# Design review: a minibinder against L-2-amino-thiazoline-4-carboxylic acid hydrolase

The target was L-2-amino-thiazoline-4-carboxylic acid hydrolase from Prosthecochloris.

Target sequence: MKDIINTEYYLSIRSKMIREFSAMYKGARKELSLHFNEGKIDYLQQESQSDYEKLFEELPYIGGRKNADTINLIMGAIALSIIRPLEREKLTDRQIGKVIYEAFNGYFEARPNIINRIVGYIATSKFYAGKMKKQIELSSRRKYEDDFVSEYVESEGRDFDFGYNYVECAIHKLFKTYKVERFLKYVCLGDYVMFRSFGIGFTRTQTIANGASFCDFRFRRRGETYSGWPPDDLPEWSET

Starting binder sequence: MKFLTDEEMQRVLNAFLDDDFTPEEREEYKDERREVRKLFRADVREVALERGLSPEEAREYLRELARELREVFRDFGLV

Modelled complex:
């Protein structure tokens, strides 16, 4: 039953799926050019897109457009498709991680800055908080087994305006299935890129990818978000 | 210099922002909606001046931004 739904949803939005892949791969190509010539990168991109298109029939349906985390799962799937051909090349895990990080940079830089800023303003509004609390309640009932599961965190006077605790991660489940979980922590760095582009403050001290039991997302409506590479100084970061 | 009236800007933004909101939600979040409109108008004005856009070109730029904003908001479940 679940597999039939997965096949139909992502295939029904194939054109959008491919546009998202192309946008992320544009950023990946910038970093790949440090390691390979253009012909080799063309080959790698074709292999990644082929792997990605096979995922359209295998990705879990988690509610489509009605779930705010569907786009995050899609970006995770694109990252997976970038990783798999690169595992066969002479790159370290850290170098592959940098390609993934730069794919996110390229993706969010392609949008007009005003769009990113408006999204950030709305995403930290009381209006959006209400929508997210309803979505979080639905996810806690685990309507979709392979979905993200999260909890809303009120400020209660602490040094943030609100937060989310992700206790289950659909991208983590996907990466385990394809045996690439050692790269998941680099995909999680994409959250810093995203929230930085929105112009909101984002901090996190732990992730499932780095061995914690949940990811602790904390937001400030106006604040700084870490920008940098390598990630070694981030509280969440583990070399194991 | 005014390339678009406040009413033209409002019409575009209302089509985007009002389709998914109840009247109660629209009233509750009116300050947020006003700020978004301000930011949007300022960007269109700045770009129109920088690029020398005609009034019609500025209206098309506004429509393109609104379409892109709607798609992004739907992707992130904001509307």
């Amino acid at each position: 039953m679940k597999d039939i739904i997965n096949t139909e949803y992502y295939l029904s939005i194939r054109s959008k799926m491919i546009r998202e892949f192309s946008a992320m791969y544009k950023g990946a190509r910038k970093e790949l050019s440090l390691h390979f010539n253009e012909g080799k990168i063309d080959y790698l991109q074709q292999e990644s897109q082929s792997d990605y298109e096979k995922l359209f029939e295998e990705l879990p349906y988690i509610g489509g457009r009605k779930n705010a985390d569907t786009i995050n799962l899609i970006m995770g799937a694109i990252a997976l498709s970038i990783i798999r051909p690169l595992e066969r090349e002479k790159l370290t895990d850290r170098q592959i991680g940098k390609v993934i990080y730069e794919a996110f940079n390229g993706y969010f830089e392609a949008r007009p800055n005003i769009i990113n800023r408006i999204v950030g303003y709305i995403a930290t509004s009381k209006f959006y908080a209400g929508k997210m609390k309803k979505q979080i309640e639905l996810s806690s009932r685990r309507k979709y087994e392979d979905d993200f599961v999260s909890e809303y965190v009120e400020s209660e006077g602490r040094d943030f305006d609100f937060g989310y605790n992700y206790v289950e991660c659909a991208i983590h489940k996907l990466f385990k299935t394809y045996k690439v979980e050692r790269f998941l922590k680099y995909v999680c760095l994409g959250d810093y890129v995203m929230f930085r582009s929105f112009g909101i403050g984002f901090t996190r001290t732990q992730t499932i990818a780095n061995g914690a039991s949940f990811c602790d997302f904390r937001f400030r409506r106006r604040g700084e978000t870490y920008s940098g590479w390598p990630p070694d100084d981030l509280p969440e970061w583990s070399e194991t | 210099m005014k390339f678009l009236t406040d009413e033209e800007m409002q019409r575009v933004l209302n089509a985007f922002l009002d389709d998914d909101f109840t009247p109660e939600e629209r009233e509750e979040y009116k300050d947020e909606r006003r700020e978004v409109r301000k930011l949007f108008r300022a960007d269109v004005r700045e770009v129109a001046l920088e690029r020398g856009l005609s009034p019609e070109e500025a209206r098309e730029y506004l429509r393109e931004l609104a379409r892109e904003l709607r798609e992004v908001f739907r992707d992130f479940g904001l509307v």

Every structure here, like every gain, loss or unchanged result, was computed rather than measured.

## 1. V36F+D43E+D75E

V36F+D43E+D75E was predicted to bind more weakly than the starting design, which remained the baseline. On binder helix 2, Val36 had touched target Ile118 and Ile122, whereas the bulkier Phe36 kept only Ile118. Position 43 stayed against target Ile114. On helix 3, Asp75 had formed a salt bridge with target Lys16, which Glu75 only grazed. The binder also shifted, and the loss could not be assigned to any one replacement.

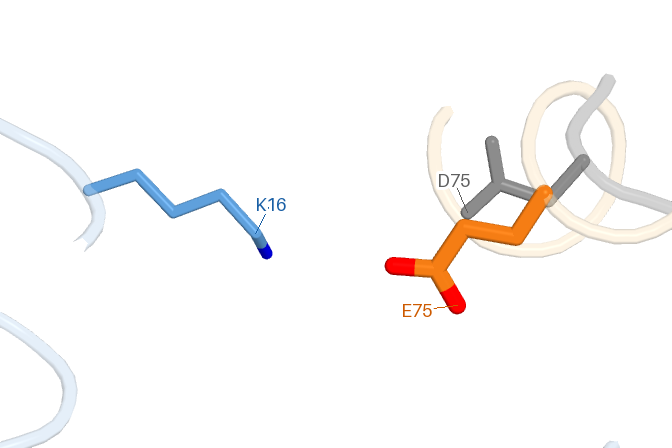
D75E beside target Lys16, with the old binder overlaid on the new pose (old side chain gray, new one orange, target residues blue). These views use one predicted model apiece and draw its polar contacts as dashes; the text follows the consensus of the predictions, so the two can differ.

## 2. E35L

E35L underperformed badly in silico and was dropped. Glu35, on binder helix 2, had rested against target Tyr121. Leucine might seem a natural partner for an aromatic ring, but this variant could not be placed reliably on the target, leaving no new contacts to interpret.

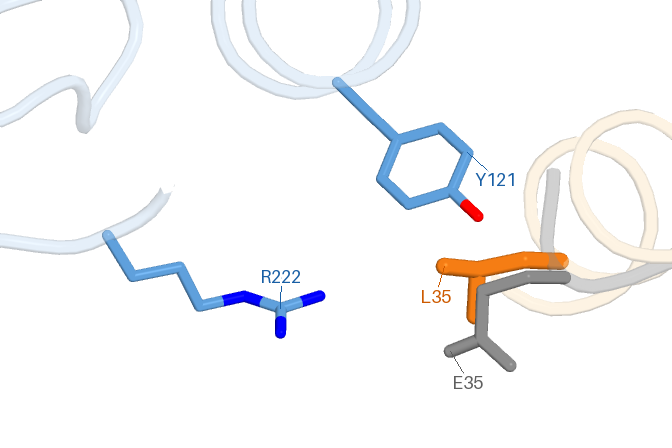
E35L with target Tyr121 and Arg222.

## 3. E35Y

E35Y left predicted binding about the same, so the baseline kept Glu35. Tyrosine met target Tyr121 as glutamate had. The negative charge therefore appeared dispensable; what these two side chains share, and leucine lacks, is a longer reach ending in a polar group.

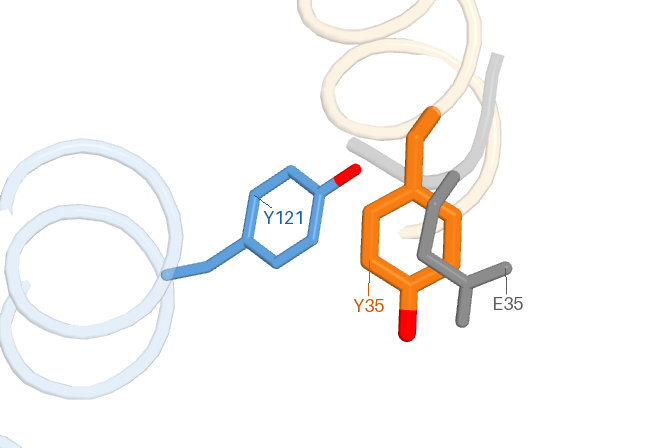
E35Y beside target Tyr121.

## 4. F16E

F16E was predicted to boost binding and became the baseline. Position 16, on binder helix 1, had no lasting contact with the target before or after. Elsewhere, binder Leu78 reached target Phe127, while binder Glu71, Val72 and Phe73 lost contacts with target Lys16, Ile115 and Ile118, respectively. These changes did not explain the gain, which may have been indirect.

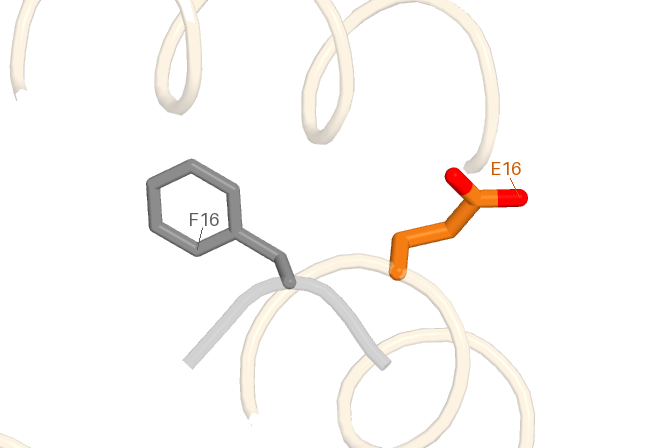
F16E, with the old binder overlaid on the new pose and no target residue close enough to draw.

## 5. E32R

With E32R, the design came out far behind in the prediction, and Glu32 was retained. This helix 2 glutamate had lain against target Tyr121, Ile122, Ser125 and Phe127. Arginine added a hydrogen bond to the Tyr121 backbone but gave up Ile122 and Phe127. Binder Phe21 and Glu28 found new contacts, while binder Phe40 and Glu68 left target Ile115. A longer, positive side chain may have disturbed the fit more than the new interactions could repay.

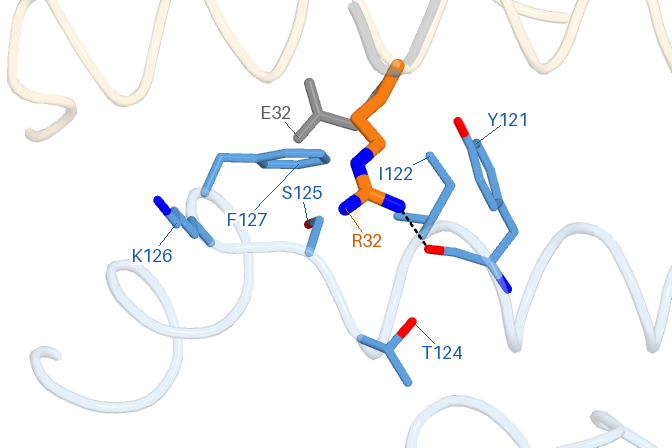
E32R among target Tyr121, Ile122, Ser125 and Phe127.

## 6. Y29F

Y29F made little difference to predicted binding and was not adopted here. With or without its hydroxyl, the ring on binder helix 2 lay against target Phe127, suggesting that the ring made the useful contact. A salt bridge appeared between binder Glu25 and target Lys131 without net benefit.

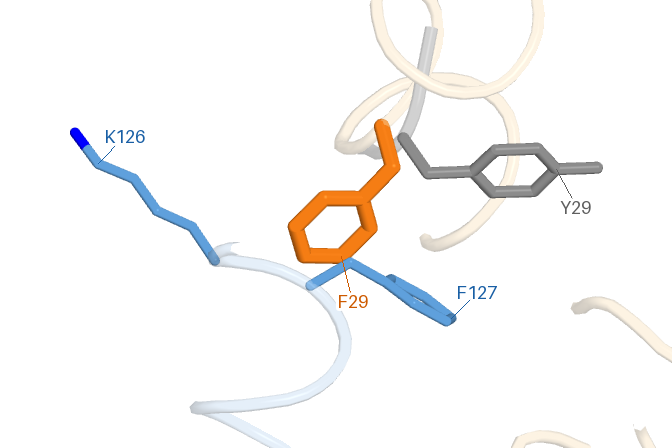
Y29F beside target Lys126 and Phe127.

## 7. E35Y+L65W+L78Q

E35Y+L65W+L78Q was predicted to diminish binding sharply and was discarded. In the baseline, binder Glu35 touched target Tyr121, Leu65 on helix 3 met target Pro112, Ile114 and Ile115, and loop residue Leu78 met target Ile122, Phe127 and Tyr128. The variant had no dependable placement. Since E35Y alone had been neutral, the bulk of tryptophan or the polarity of glutamine at these hydrophobic sites seemed likelier causes, though neither was isolated.

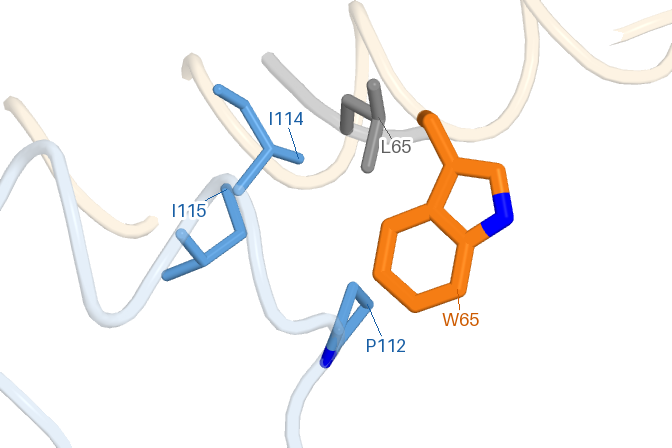
L65W overlaid on the earlier design's pose, with target Pro112, Ile114 and Ile115.

## 8. D43E

D43E alone came out level in the prediction, so Asp43 stayed. Both acidic side chains touched target Ile114, and the extra methylene seemed tolerated. Binder Glu68 gained a salt bridge to target Arg111, while binder Val36 and Leu78 lost some hydrophobic contact. This result pointed toward V36F or D75E as the source of the first variant's decline.

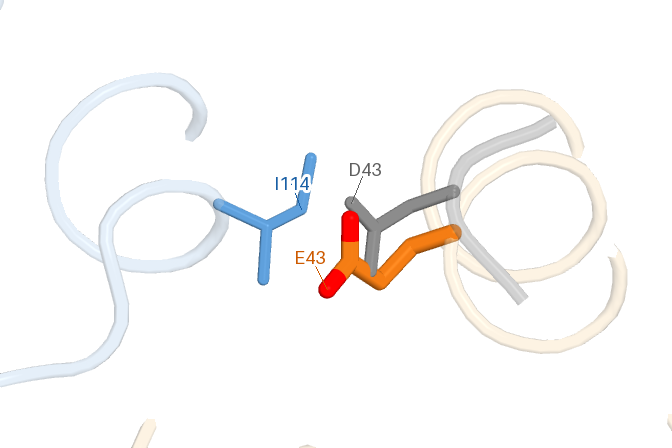
D43E beside target Ile114.

## 9. E28L

E28L neither helped nor hurt appreciably in silico, and the baseline stood. Neither side chain at this helix 2 position engaged the target consistently, so the added hydrophobic surface apparently had no partner.

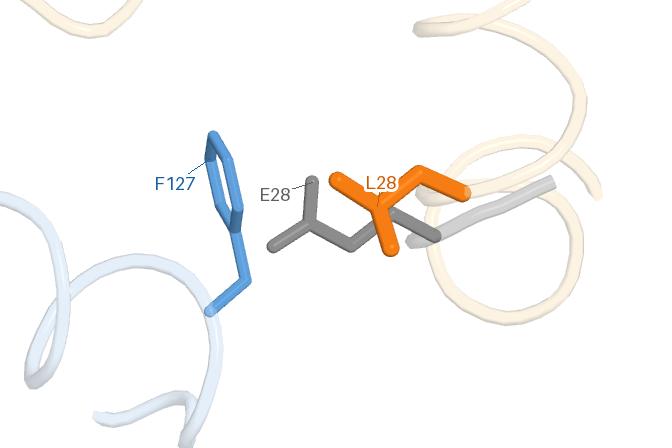
E28L with target Phe127.

## 10. E35L

E35L, now on the baseline carrying F16E, was predicted to bind far more weakly and was rejected. The binder shifted, taking position 35 from target Tyr121 to Ile114. Binder Glu16 and Phe21 met Tyr121 instead, while binder Tyr29, Val36 and Leu39 lost target Phe127, Ile122 and Ile118, respectively. On both backgrounds, leucine here seemed to unsettle the binder's placement.

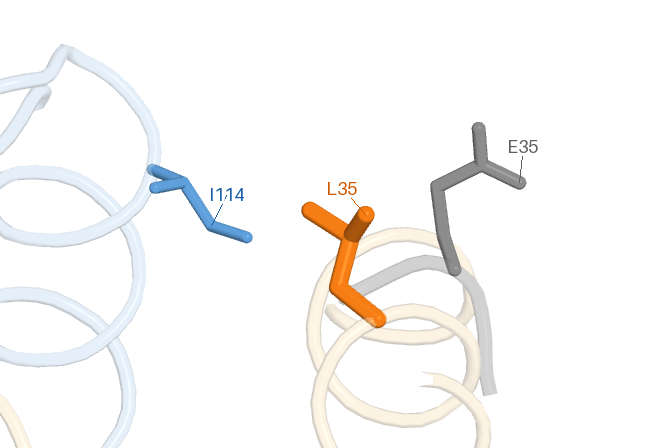
E35L beside target Ile114, with the old binder overlaid on the new pose.

## 11. E68D+R74F+F76A

E68D+R74F+F76A, all on binder helix 3, roughly matched the baseline in silico and was not kept. The shorter Asp68 held target Ile115 but lost Pro112. Phe74 removed a positive charge near target Arg65 and lay against that residue and target Lys16. Ala76 gave up the phenylalanine's contacts with target Val119 and Phe198 but stayed on Tyr128, with a backbone hydrogen bond. Binder Glu71 also formed salt bridges with target Lys16 and Arg19. Better electrostatics may have offset the lost packing.

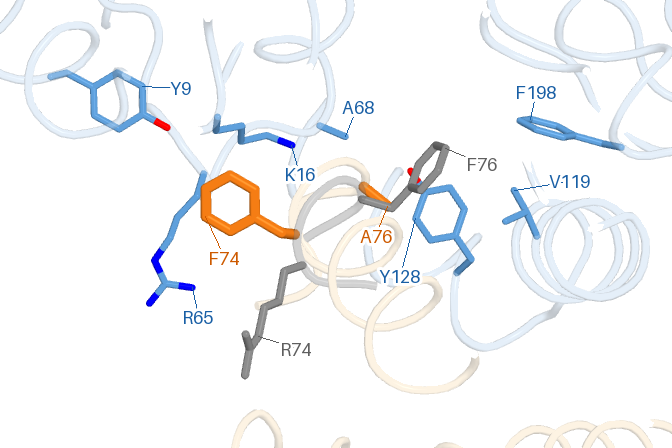
F76A and R74F with target Lys16, Arg65, Val119, Tyr128 and Phe198.

## 12. D75Y

D75Y fell far behind in the prediction and was dropped. Binder Asp75 had paired with target Lys16, despite the nearby negative charge of target Glu20. Tyrosine exchanged that salt bridge for contact with target Glu20 and Ile71. Binder Glu71 took up Lys16 without rescuing the design. Together with the loosened Lys16 contact in the variant containing D75E, this suggested that position 75 suited a short, acidic side chain.

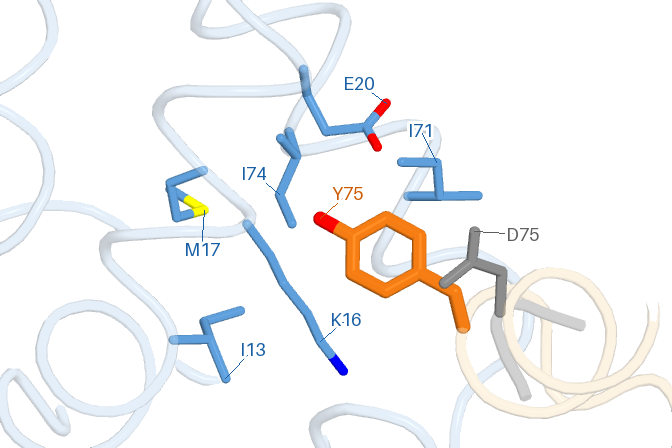
D75Y among target Lys16, Glu20, Ile71 and their neighbors.

## 13. D43V

D43V was predicted to weaken binding greatly, so the baseline was unchanged. Valine touched target Ile114 just as aspartate had, and some hydrophobic contacts even appeared elsewhere, leaving the loss unexplained by the contacts. Because glutamate had been tolerated, the site may have favored an acidic residue or disfavored beta-branching within the helix.

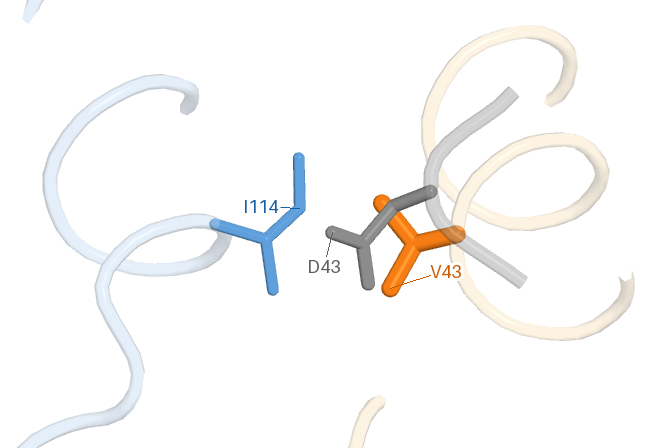
D43V beside target Ile114.

## 14. Y29F+L39M+E71D

Y29F+L39M+E71D outperformed the baseline in silico, and all three replacements were carried forward. On binder helix 2, Met39 kept leucine's contact with target Ile118 and extended to Arg117, while Phe29 remained against target Phe127. Binder position 71 had no persistent contact as either acid. The longer, flexible methionine was a plausible contributor, given that Y29F alone had been neutral, but no variant isolated it.

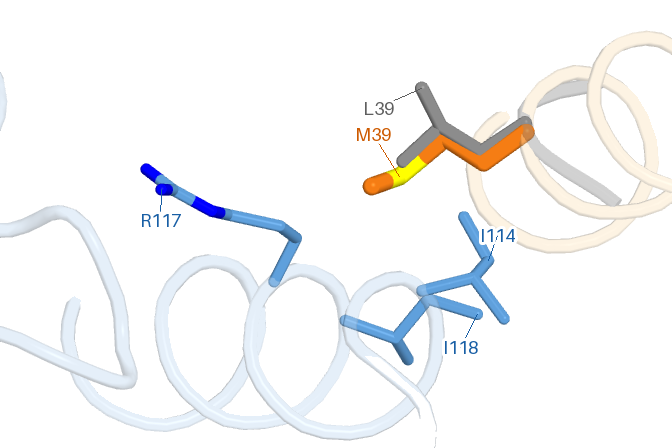
L39M with target Ile114, Arg117 and Ile118.

## 15. D18E

Predicted binding was essentially unchanged by D18E, which was set aside. The replacement preserved the charge at a helix 1 position where neither residue held on to the target.

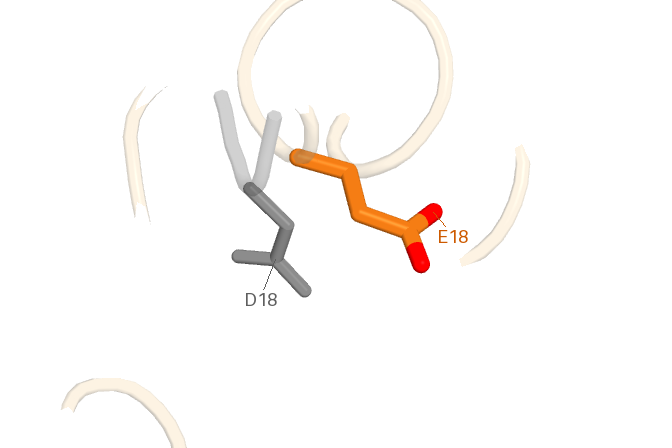
D18E, with no target residue near enough to draw.

## 16. A15P

The A15P variant was predicted to bind more tightly and became the baseline. Neither residue at this helix 1 position engaged the target steadily. Binder Phe76 lost a backbone hydrogen bond to target Tyr128, and binder Leu78 left target Ile122, so the contacts offered no explanation. Proline restricts the backbone and often interrupts helices, and it may have reshaped this part of the binder.

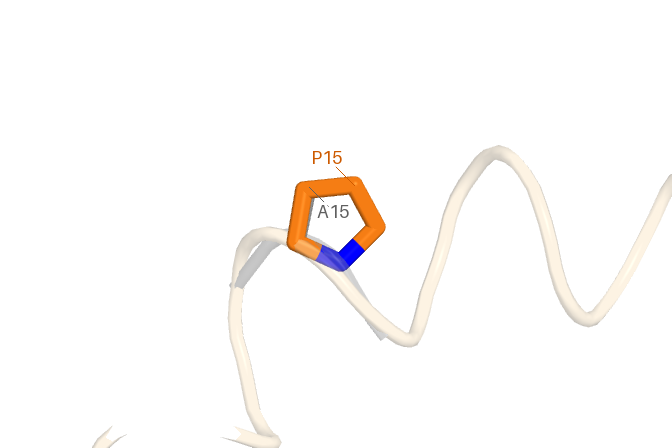
A15P, with no target residue within drawing distance.

## 17. L65V

L65V underperformed in silico, and Leu65 was retained. This helix 3 leucine had spanned target Pro112, Ile114 and Ile115, whereas valine reached only Pro112. The shorter side chain probably covered too little of the hydrophobic patch, despite contacts regained by binder Phe73 and Leu78.

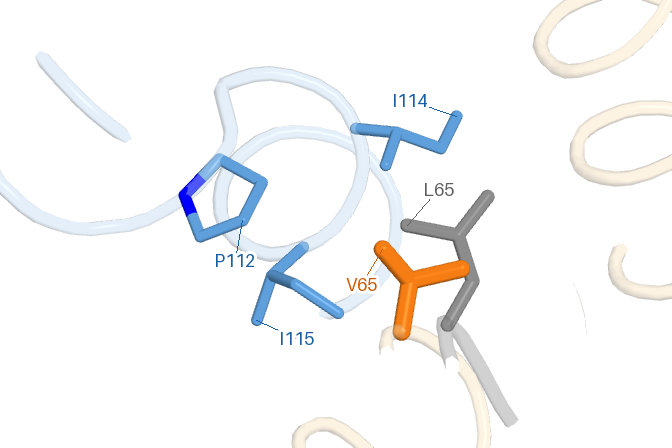
L65V with target Pro112, Ile114 and Ile115.

## 18. E32I+D43E+L69Y

E32I+D43E+L69Y came out far behind in the prediction and was discarded. The binder adopted a different pose. Its residue 32 moved from target Tyr121 and Ser125 to Ile122 and Phe127, while its residue 43 stayed on target Ile114. On helix 3, Tyr69 kept target Ile115 but traded Ile118 for Pro112. With D43E neutral alone, lost polarity at 32 or added bulk at 69 seemed likelier causes, but they could not be separated.

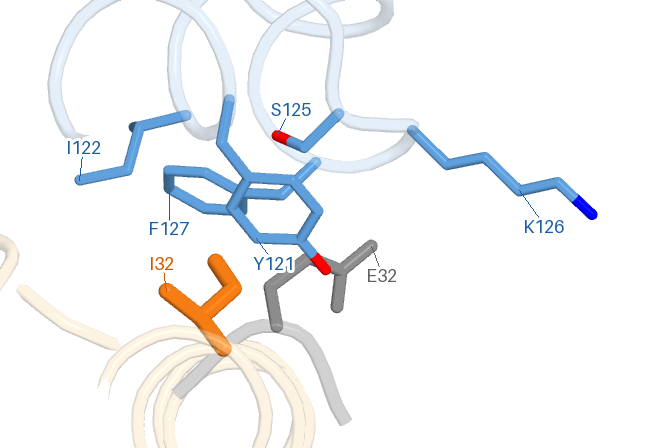
E32I among target Tyr121, Ile122, Ser125, Lys126 and Phe127.

## The final design and what the target wanted

The best design was the baseline set by variant 16, carrying A15P+F16E+Y29F+L39M+E71D. It was predicted to bind far more tightly than the start, with a confidently modelled interface.

Final binder sequence: MKFLTDEEMQRVLNPELDDDFTPEEREEFKDERREVRKMFRADVREVALERGLSPEEAREYLRELARELRDVFRDFGLV

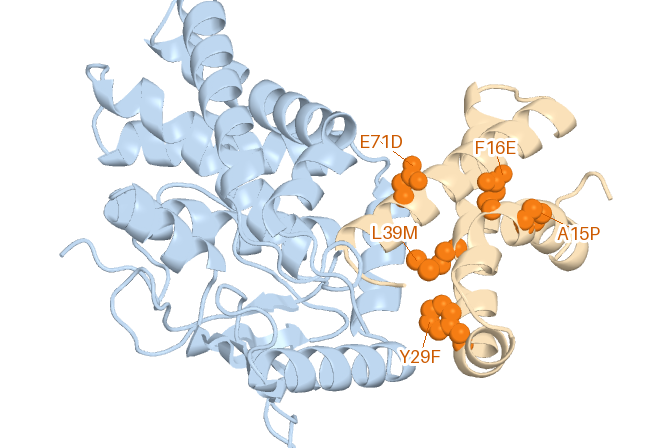
The final complex, with the target pale blue, the binder pale orange and side chains that differ from the start as orange spheres.

The predictions favored a hydrophobic face on binder helices 2 and 3, laid along the target from Pro112 to Tyr128. Binder Val36, Met39, Phe40, Leu65, Leu69, Val72 and Phe73 covered this isoleucine-rich stretch, with leucine preferred over valine at 65. An aromatic ring at binder position 29 met target Phe127, and binder Leu78 met target Ala123 and Tyr128. Binder Phe76 sat among target Ile71, Phe108, Met194 and Phe198, although alanine was tolerated there in one combination.

Around that face, the predictions favored polar binder residues: glutamate at 32, glutamate or tyrosine at 35, either acid at 43, and aspartate at 75 to pair with target Lys16. They also favored Pro15 and Glu16 on helix 1, despite the lack of steady target contact. They disfavored E32R, E35L, D43V, L65V and D75Y individually, and bulky aromatics at 36, 65 or 69 appeared only in combinations that lost ground. A hydrophobic neighbor on the target was not reason enough to make a polar binder residue hydrophobic.